# Mutating a minibinder against the MEDEA CXC domain

The CXC domain of the *Arabidopsis thaliana* histone-lysine N-methyltransferase MEDEA posed an awkward chemical problem. Its binding site consisted almost entirely of loops, with aromatic rings interspersed among acidic and basic side chains, so a helical binder had to fit an irregular surface of mixed charge. All structures and binding effects described here were predicted by computation rather than measured.

Target sequence: RYPPALKKTTSGEAKFYKHYTPCTCKSKCGQQCPCLTHENCCEKYCGCSKDCNNRFGGCNCAIGQCTNRQCPCFAANRECDPDLCRSCPLSCGDGTLGETPVQIQ

Starting 90-residue binder: SEEEVEELVERMARVLGIRNAHGLMILLALVRMLIEHGYREELERVFNNPNTSDDERLDYLERVLERYPDDDLYRDFRRRVRRVRRRRRQ

This is the structural model for those sequences.
């Protein structure tokens, strides 16, 4: 488990993962990458190459298969992202989105 | 000051429907960029005022994020604001 991004919570529980800043690497990330230094994945907003080994790759789950731990997005406590996930045609409403449902395209 | 940023993130997350740890981490990155661009006081005025409606908060976010049309993080959050707004109109 990674330490939280923010240290303080109202109940003493961690609320945030780690601080993230898009990296400005121009190729595959090395040890100098701030995402690697902070033990974060690179995200789609980073400047590194699309084949960077530190990028989160999304999922290729079949319909209805994004609500259990076999889905990498669900296991990582992430919404599926239509820019990353190839085969997810449904909203990944695993109950962790807020009170207002947001459809995943 | 860190506590003030946390309060902003929590209030923005509620309006945007973000509850998961990854989404909160990305929202924190957005808030820091907005603060670096000089929007701290506006954000506090909009989100810390209990009389500001959620629609007004969404309108504010859309306007600020449109000022940076080529930034991928801002573009992604503009898409989320529009999805949330469409959901609320149903």
């Amino acid at each position: 488990r990674y330490p939280p991004a923010l240290k303080k919570t109202t109940s003493g529980e961690a609320k945030f993962y780690k601080h993230y800043t898009p990296c400005t690497c121009k190729s595959k990330c090395g040890q100098q990458c701030p995402c690697l230094t902070h033990e974060n994945c690179c995200e789609k907003y980073c400047g590194c190459s699309k084949d960077c080994n530190n990028r989160f790759g999304g999922c290729n789950c079949a319909i209805g298969q994004c609500t259990n731990r076999q889905c990498p997005c669900f296991a990582a406590n992430r919404e599926c992202d239509p820019d990353l996930c190839r085969s997810c045609p449904l909203s990944c409403g695993d109950g962790t989105l807020g009170e207002t449902p947001v459809q995943i395209q | 000051s860190e506590e003030e940023v946390e309060e902003l993130v929590e209030r923005m997350a509620r309006v945007l429907g973000i509850r998961n740890a990854h989404g909160l981490m990305i929202l924190l990155a957005l808030v820091r960029m907005l603060i670096e661009h000089g929007y701290r006081e506006e954000l506090e005025r909009v989100f810390n005022n209990p009389n500001t409606s959620d629609d007004e908060r969404l309108d504010y976010l859309e306007r600020v994020l449109e000022r940076y049309p080529d930034d991928d993080l801002y573009r992604d959050f503009r898409r989320r604001v529009r999805r949330v707004r469409r959901r609320r109109r149903q």

In the starting model, binder helix 2 placed H22 against target E43 and R78, set M25, I26 and A29 around target Y20, and hydrogen-bonded to target H19 through R32. On helix 5, binder D76 and R80 formed salt bridges with target K44 and E79, respectively. Every mutation was made in the binder, and each variant was compared with its parent sequence, the best design at that point.

## R32→S

Here R32→S kept predicted binding about steady. The arginine on helix 2 had rested against target H19 and hydrogen-bonded to it, whereas the short serine made no lasting contact. The binder shifted and gained contacts, including a salt bridge from its E2 to target K15, which may have offset the loss. The starting design remained the parent sequence.

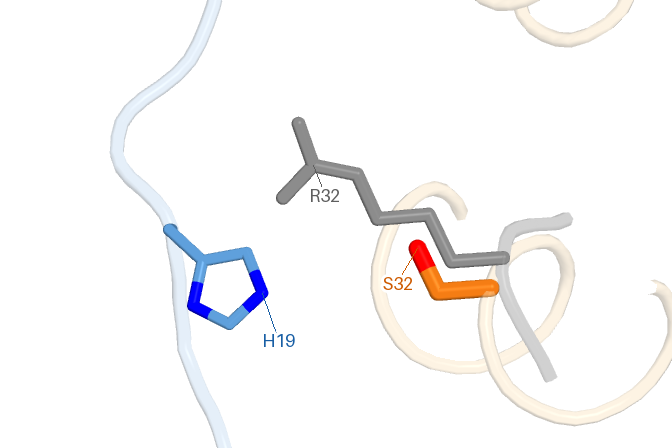
R32→S beside target H19, with the old side chain in gray, the new one in orange and target residues in blue. These views use one predicted model apiece and draw its polar contacts as dashes; the description keeps to bonds found in a majority of the models.

## E3→A + L28→A + D72→P

The binder was changed by E3→A + L28→A + D72→P, and the predicted result was enhanced binding. In a shifted pose, position 28 on helix 2 exchanged target L6 for Y17. On helix 5, D72 had only grazed target K44 and Y45, while proline settled against Y45. Binder position 3 had no stable contact before or after.

A smaller residue at 28 may have made room for one tyrosine ring, and a nonpolar residue at 72 may have suited the other, but neither effect was isolated. All three mutations were carried forward.

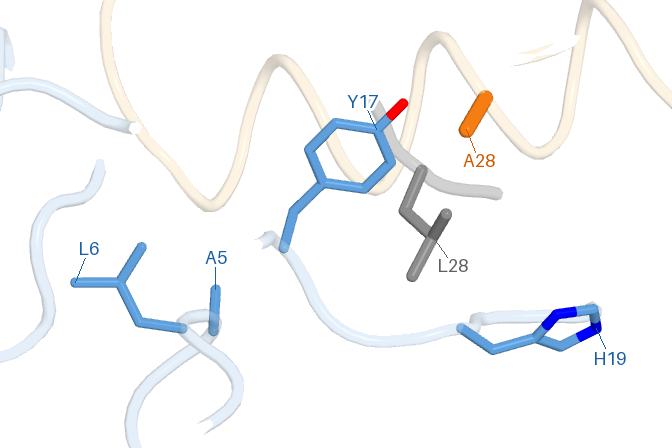
L28→A with target A5, L6, Y17 and H19.

## R32→L

For R32→L, computed binding to the target was lower. Leucine could not keep the hydrogen bond to target H19 and instead met target Y2, as did binder V5 and V9 in the altered pose. Since serine had been tolerated in the earlier parent, the missing bond was probably only part of the explanation, and leucine may have favored a poorer arrangement. R32 was retained.

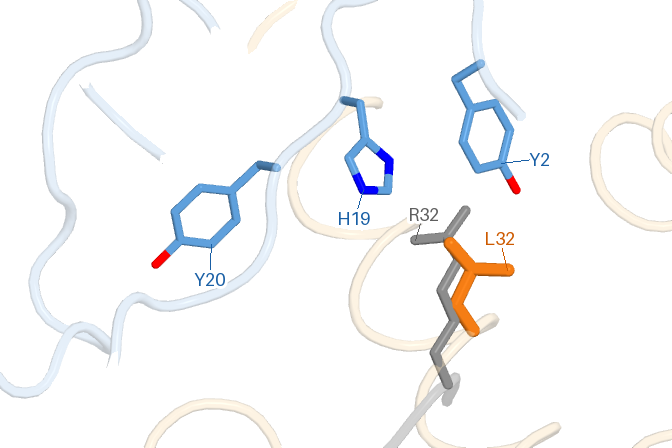
R32→L with target Y2, H19 and Y20.

## A21→N

Predicted binding by the A21→N variant resembled that of the parent sequence. The alanine on helix 2 had lain at the fringe of target Y17 and N77. Asparagine contacted target F16 and hydrogen-bonded to its backbone, while a shift brought binder E10 to target P4 and A5. These additions gave no net benefit, perhaps because an amide must give up bonds to water to form new ones. The mutation was not kept.

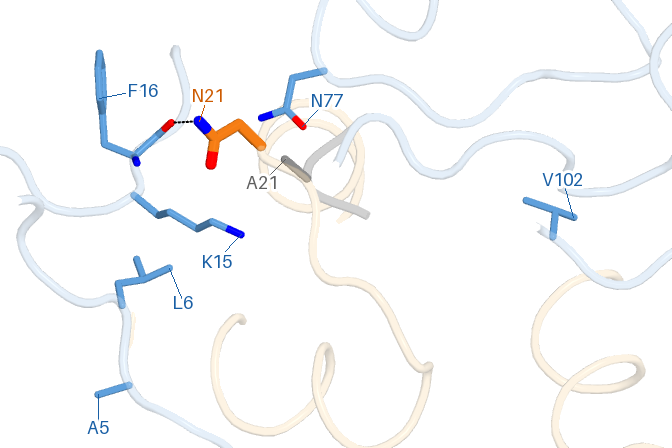
A21→N with nearby target residues, including F16 and N77.

## E6→Q + E10→I + R80→K

In terms of modelled binding, E6→Q + E10→I + R80→K left the binder on par with the parent sequence. On helix 1, E6 had only brushed target Y17 and E10 had lacked a steady partner. After a shift, Q6 lay against target T9 and E13, and I10 against target A5 and E13. Lysine did not preserve the salt bridge from position 80 to target E79, and binder R32 lost its bond to target H19. Gains and losses apparently balanced, and the variant was set aside.

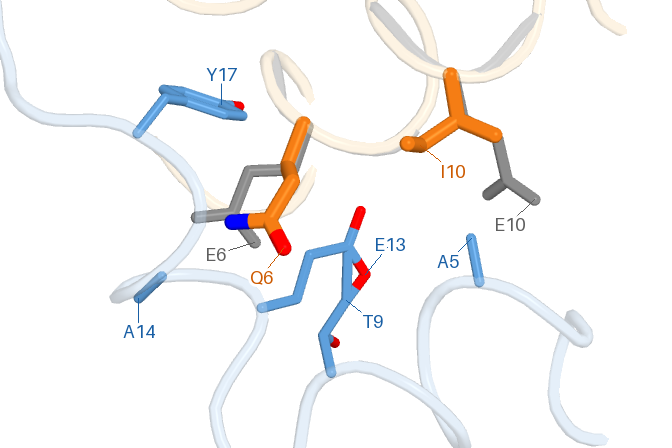
E6→Q + E10→I with target A5, T9, E13, A14 and Y17, the old binder overlaid on the new pose.

## A21→P + L24→A

The A21→P + L24→A variant did essentially nothing to predicted binding. Proline traded marginal contacts with target Y17 and N77 for nonpolar ones with target L6 and V102. Alanine at 24 kept the leucine's contact with target Y17 and added I104. The repositioned binder thus engaged more of the target's C-terminal stretch without evident advantage, and neither mutation was adopted.

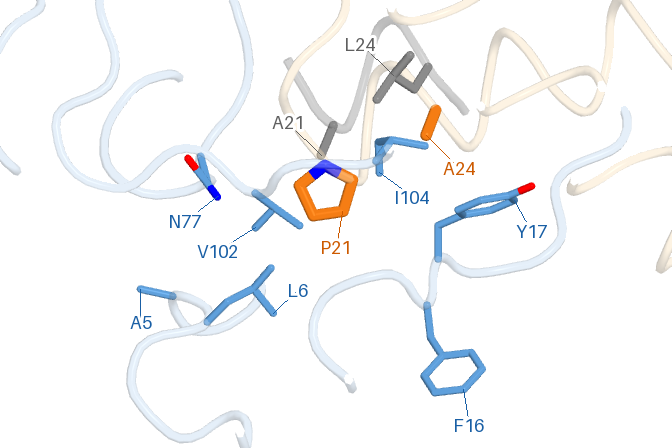
A21→P + L24→A with target residues including L6, Y17, V102 and I104.

## N20→R + P72→L

Here N20→R + P72→L raised predicted binding. In the loop before helix 2, N20 had only skimmed the target, whereas arginine lay along target F74, N77, R78 and E79. Nearby, binder H22 gained a backbone-to-backbone hydrogen bond with target N77. Leucine at 72 stayed against target Y45, as proline had.

The long arginine plausibly filled space that asparagine could not, although it formed no salt bridge with target E79. Leucine may also have covered the tyrosine better, so the credit could not be assigned. Both mutations entered the parent sequence.

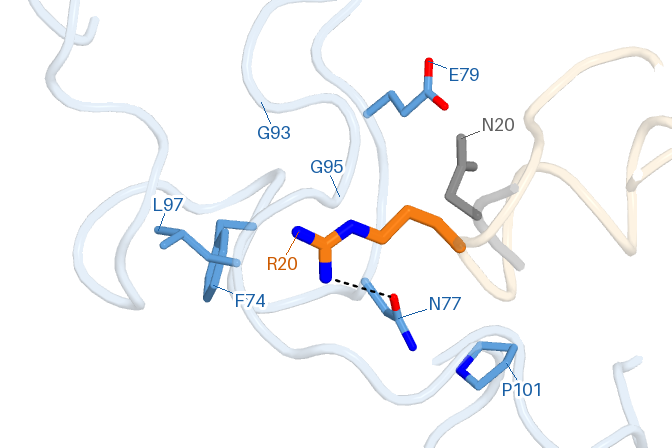
N20→R with target residues including F74, N77 and E79.

## A21→W + I26→L + A29→M

Helix 2 was changed by A21→W + I26→L + A29→M, with no net effect on computed binding. Position 21, which touched target A5 in this parent, now reached target Y17 and N77 and hydrogen-bonded to the backbone of A76. Position 26 kept target Y20 and Y45 but lost E43, and position 29 extended from target Y20 to P22 and Y45 as well.

The accompanying shift broke the hydrogen bonds from binder H22 to target N77 and from binder R32 to target H19, possibly cancelling the value of the added bulk. The parent sequence was unchanged.

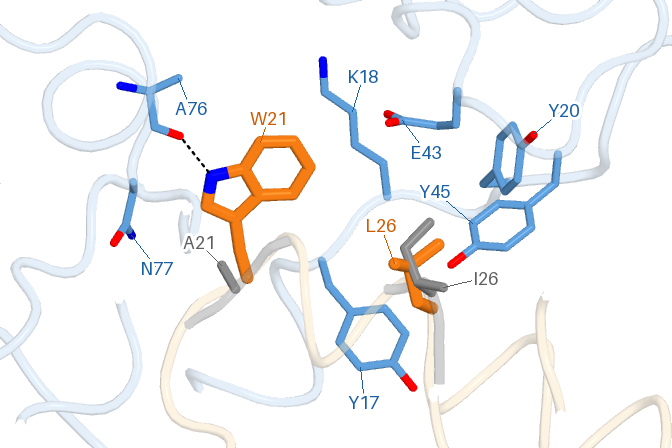
A21→W + I26→L with target residues including Y17, Y20, E43, Y45, A76 and N77.

## R20→L + M25→Y

For R20→L + M25→Y, predicted binding was slightly lower. Leucine stayed beside target N77, R78 and E79 but exchanged F74 for D94. Methionine at 25 had spanned target Y17, K18 and Y20; tyrosine kept Y20, reached target Y2, P3 and F16, and hydrogen-bonded to target N40. As the pose moved, binder V9, L24 and A28 all left target Y17. Loss of this nonpolar enclosure may have narrowly outweighed the new contacts, and both mutations were dropped.

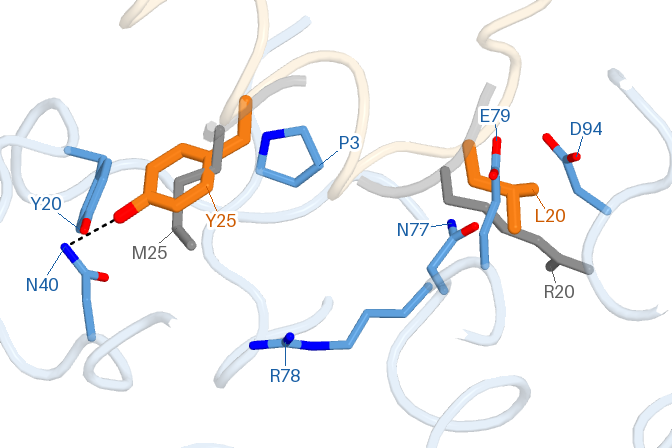
R20→L + M25→Y with target P3, Y20, N40, N77, R78, E79 and D94.

## E6→H

Predicted binding by the E6→H variant slightly surpassed that of the parent sequence. Glutamate had made only glancing contact with target Y17. With an adjustment of the pose, histidine lay against that tyrosine and hydrogen-bonded to it. An imidazole offers both a flat face and polar nitrogens, a combination that probably suited tyrosine better than a carboxylate did. H6 was carried forward.

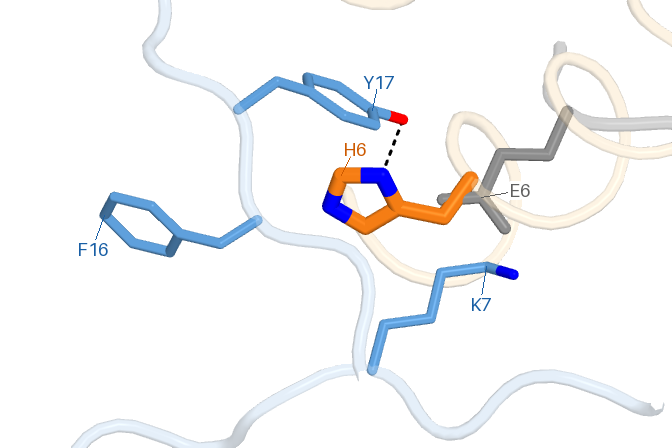
E6→H with target K7, F16 and Y17.

## L24→A

In terms of expected binding, L24→A put the binder level with the parent sequence. Alanine still touched target Y17 and also met L6, suggesting that the full leucine side chain was dispensable. In the shifted pose, binder H6 gained hydrogen bonds to target Y2, while binder H22 lost its backbone bond to target N77. L24 was retained.

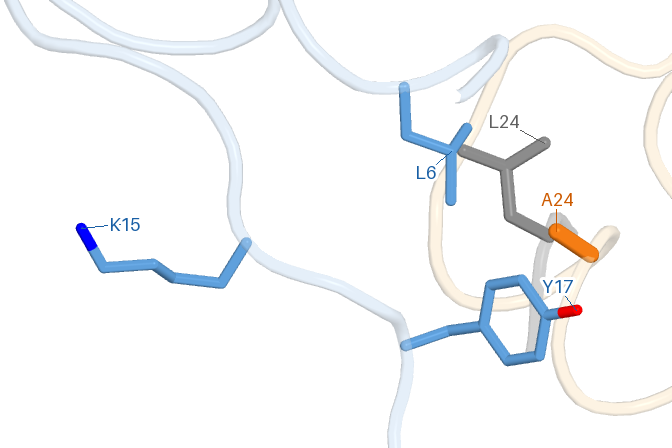
L24→A with target L6, K15 and Y17.

## H6→E + V31→I + R78→L

The H6→E + V31→I + R78→L variant made essentially no difference to computed binding. Position 6 gave up target Y17 for salt bridges with target K8 and K15, and binder E2 also paired with K15 as the pose moved. Binder positions 31 and 78 had no persistent target contact in either form. The charge pairs may have substituted for the histidine interaction, but the variant was not adopted.

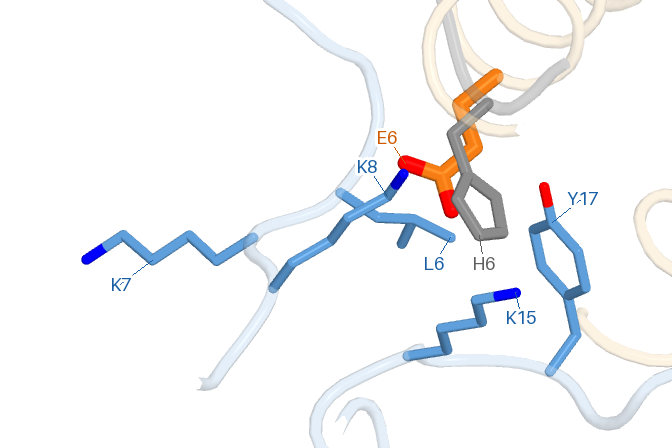
H6→E with target L6, K7, K8, K15 and Y17.

## A21→P

Here A21→P lowered predicted binding. Alanine had sat lightly beside target F16, Y17 and N77, whereas proline contacted target A5 and L6. Despite some new polar contacts, the shift cost binder H6 its hydrogen bond to target Y17, binder R20 its contact with target R78, and binder H22 its backbone bond to target N77.

Those interactions had been absent from the earlier parent that tolerated proline alongside L24→A, which may explain the different outcome. A21 was kept.

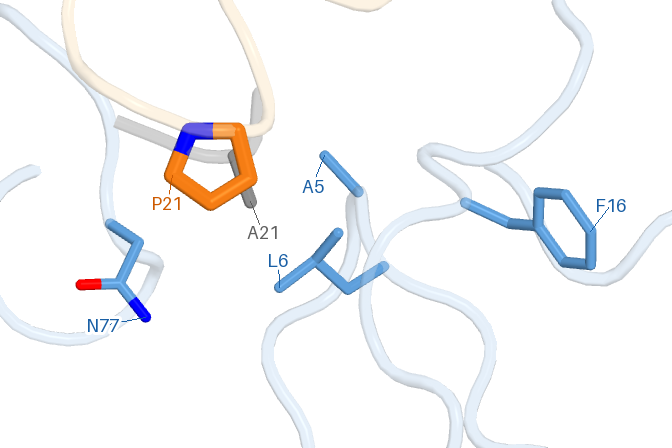
A21→P with target A5, L6, F16 and N77.

## H6→Q + A21→F + R32→Q

The binder was changed by H6→Q + A21→F + R32→Q, and modelled binding was impaired. Position 6 left target Y17 for F16 and a hydrogen bond to the K15 backbone. Phenylalanine replaced the light contacts of alanine with closer ones to target L6, A14, N77 and I104. Glutamine at 32 lost target H19, and binder M25 slipped off target Y17. A looser hold on that tyrosine and histidine was a plausible cause, although no single mutation could be blamed. None was kept.

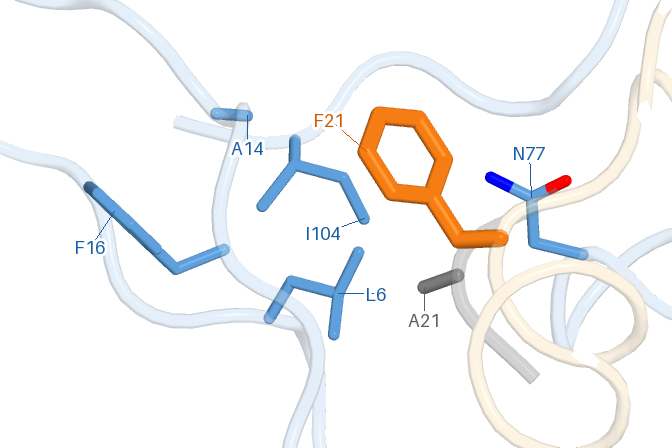
A21→F with target L6, A14, F16, N77 and I104.

## H6→Y

For H6→Y, predicted binding was lower. The larger ring abandoned target Y17 for L6, A14 and K15, hydrogen-bonding to the backbone of target A14. In the resulting pose, binder L24 and A28 also lost target Y17, and binder R32 lost its bond to target H19. An aromatic ring alone therefore seemed insufficient, and the size and bonding geometry of histidine probably mattered. H6 was retained.

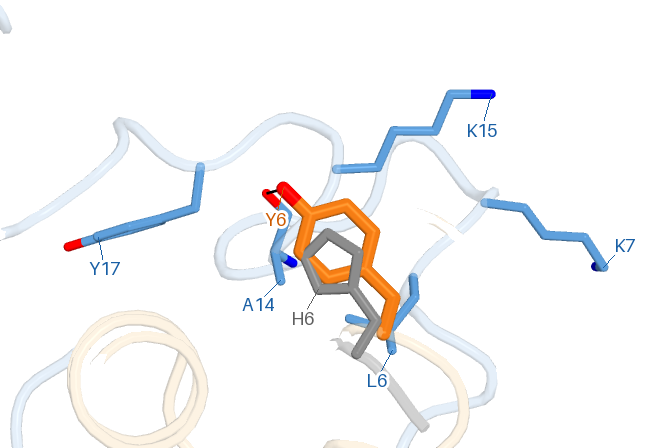
H6→Y with target L6, K7, A14, K15 and Y17.

## E3→A + E6→H + N20→R + L28→A + D72→L

The best design overall was the parent sequence established by E6→H, which carried these five differences from the start. Its predicted binding was far better than that of the starting design, although confidence in the modelled interface was only moderate.

Final sequence: SEAEVHELVERMARVLGIRRAHGLMILAALVRMLIEHGYREELERVFNNPNTSDDERLDYLERVLERYPDDLLYRDFRRRVRRVRRRRRQ

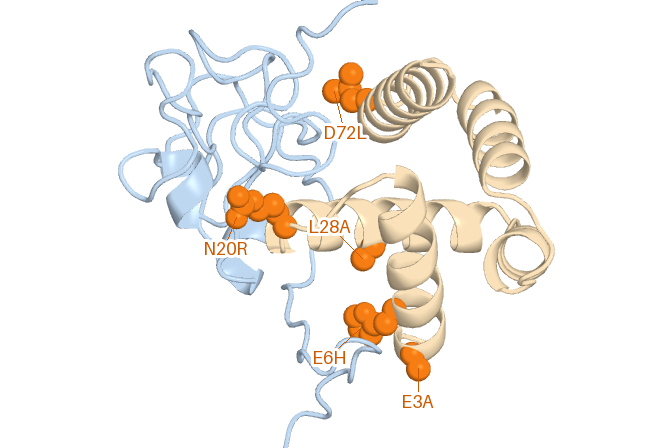
The whole final complex, with the target in pale blue, the binder in pale orange and side chains that differ from the start as orange spheres.

## What the predictions favored

The predictions favored nonpolar cover for the target's tyrosines. Binder V9, L24, M25 and a small A28 surrounded target Y17, with histidine at position 6 adding a hydrogen bond. Binder M25, I26 and A29 covered target Y20, while binder I26, L72 and L73 covered target Y45.

Around this core, the preferred design placed a long arginine at 20 along target F74 and N77 to E79, and used H22 to hydrogen-bond with target E43, R78 and the N77 backbone. Binder R32 bonded to target H19, and binder D76 and R80 supplied opposite charges for target K44 and E79. Binder H22 and D76 were never mutated, so their importance was inferred from contacts alone.

The predictions disfavored tyrosine at 6, leucine at 32 and, once the neighboring contacts had formed, proline at 21. Variants with bulky rings at 21, or with new contacts toward the target's chain ends, offered no predicted advantage. Improvement came with mutations that added contacts while keeping the binder seated on target Y17, Y20 and Y45.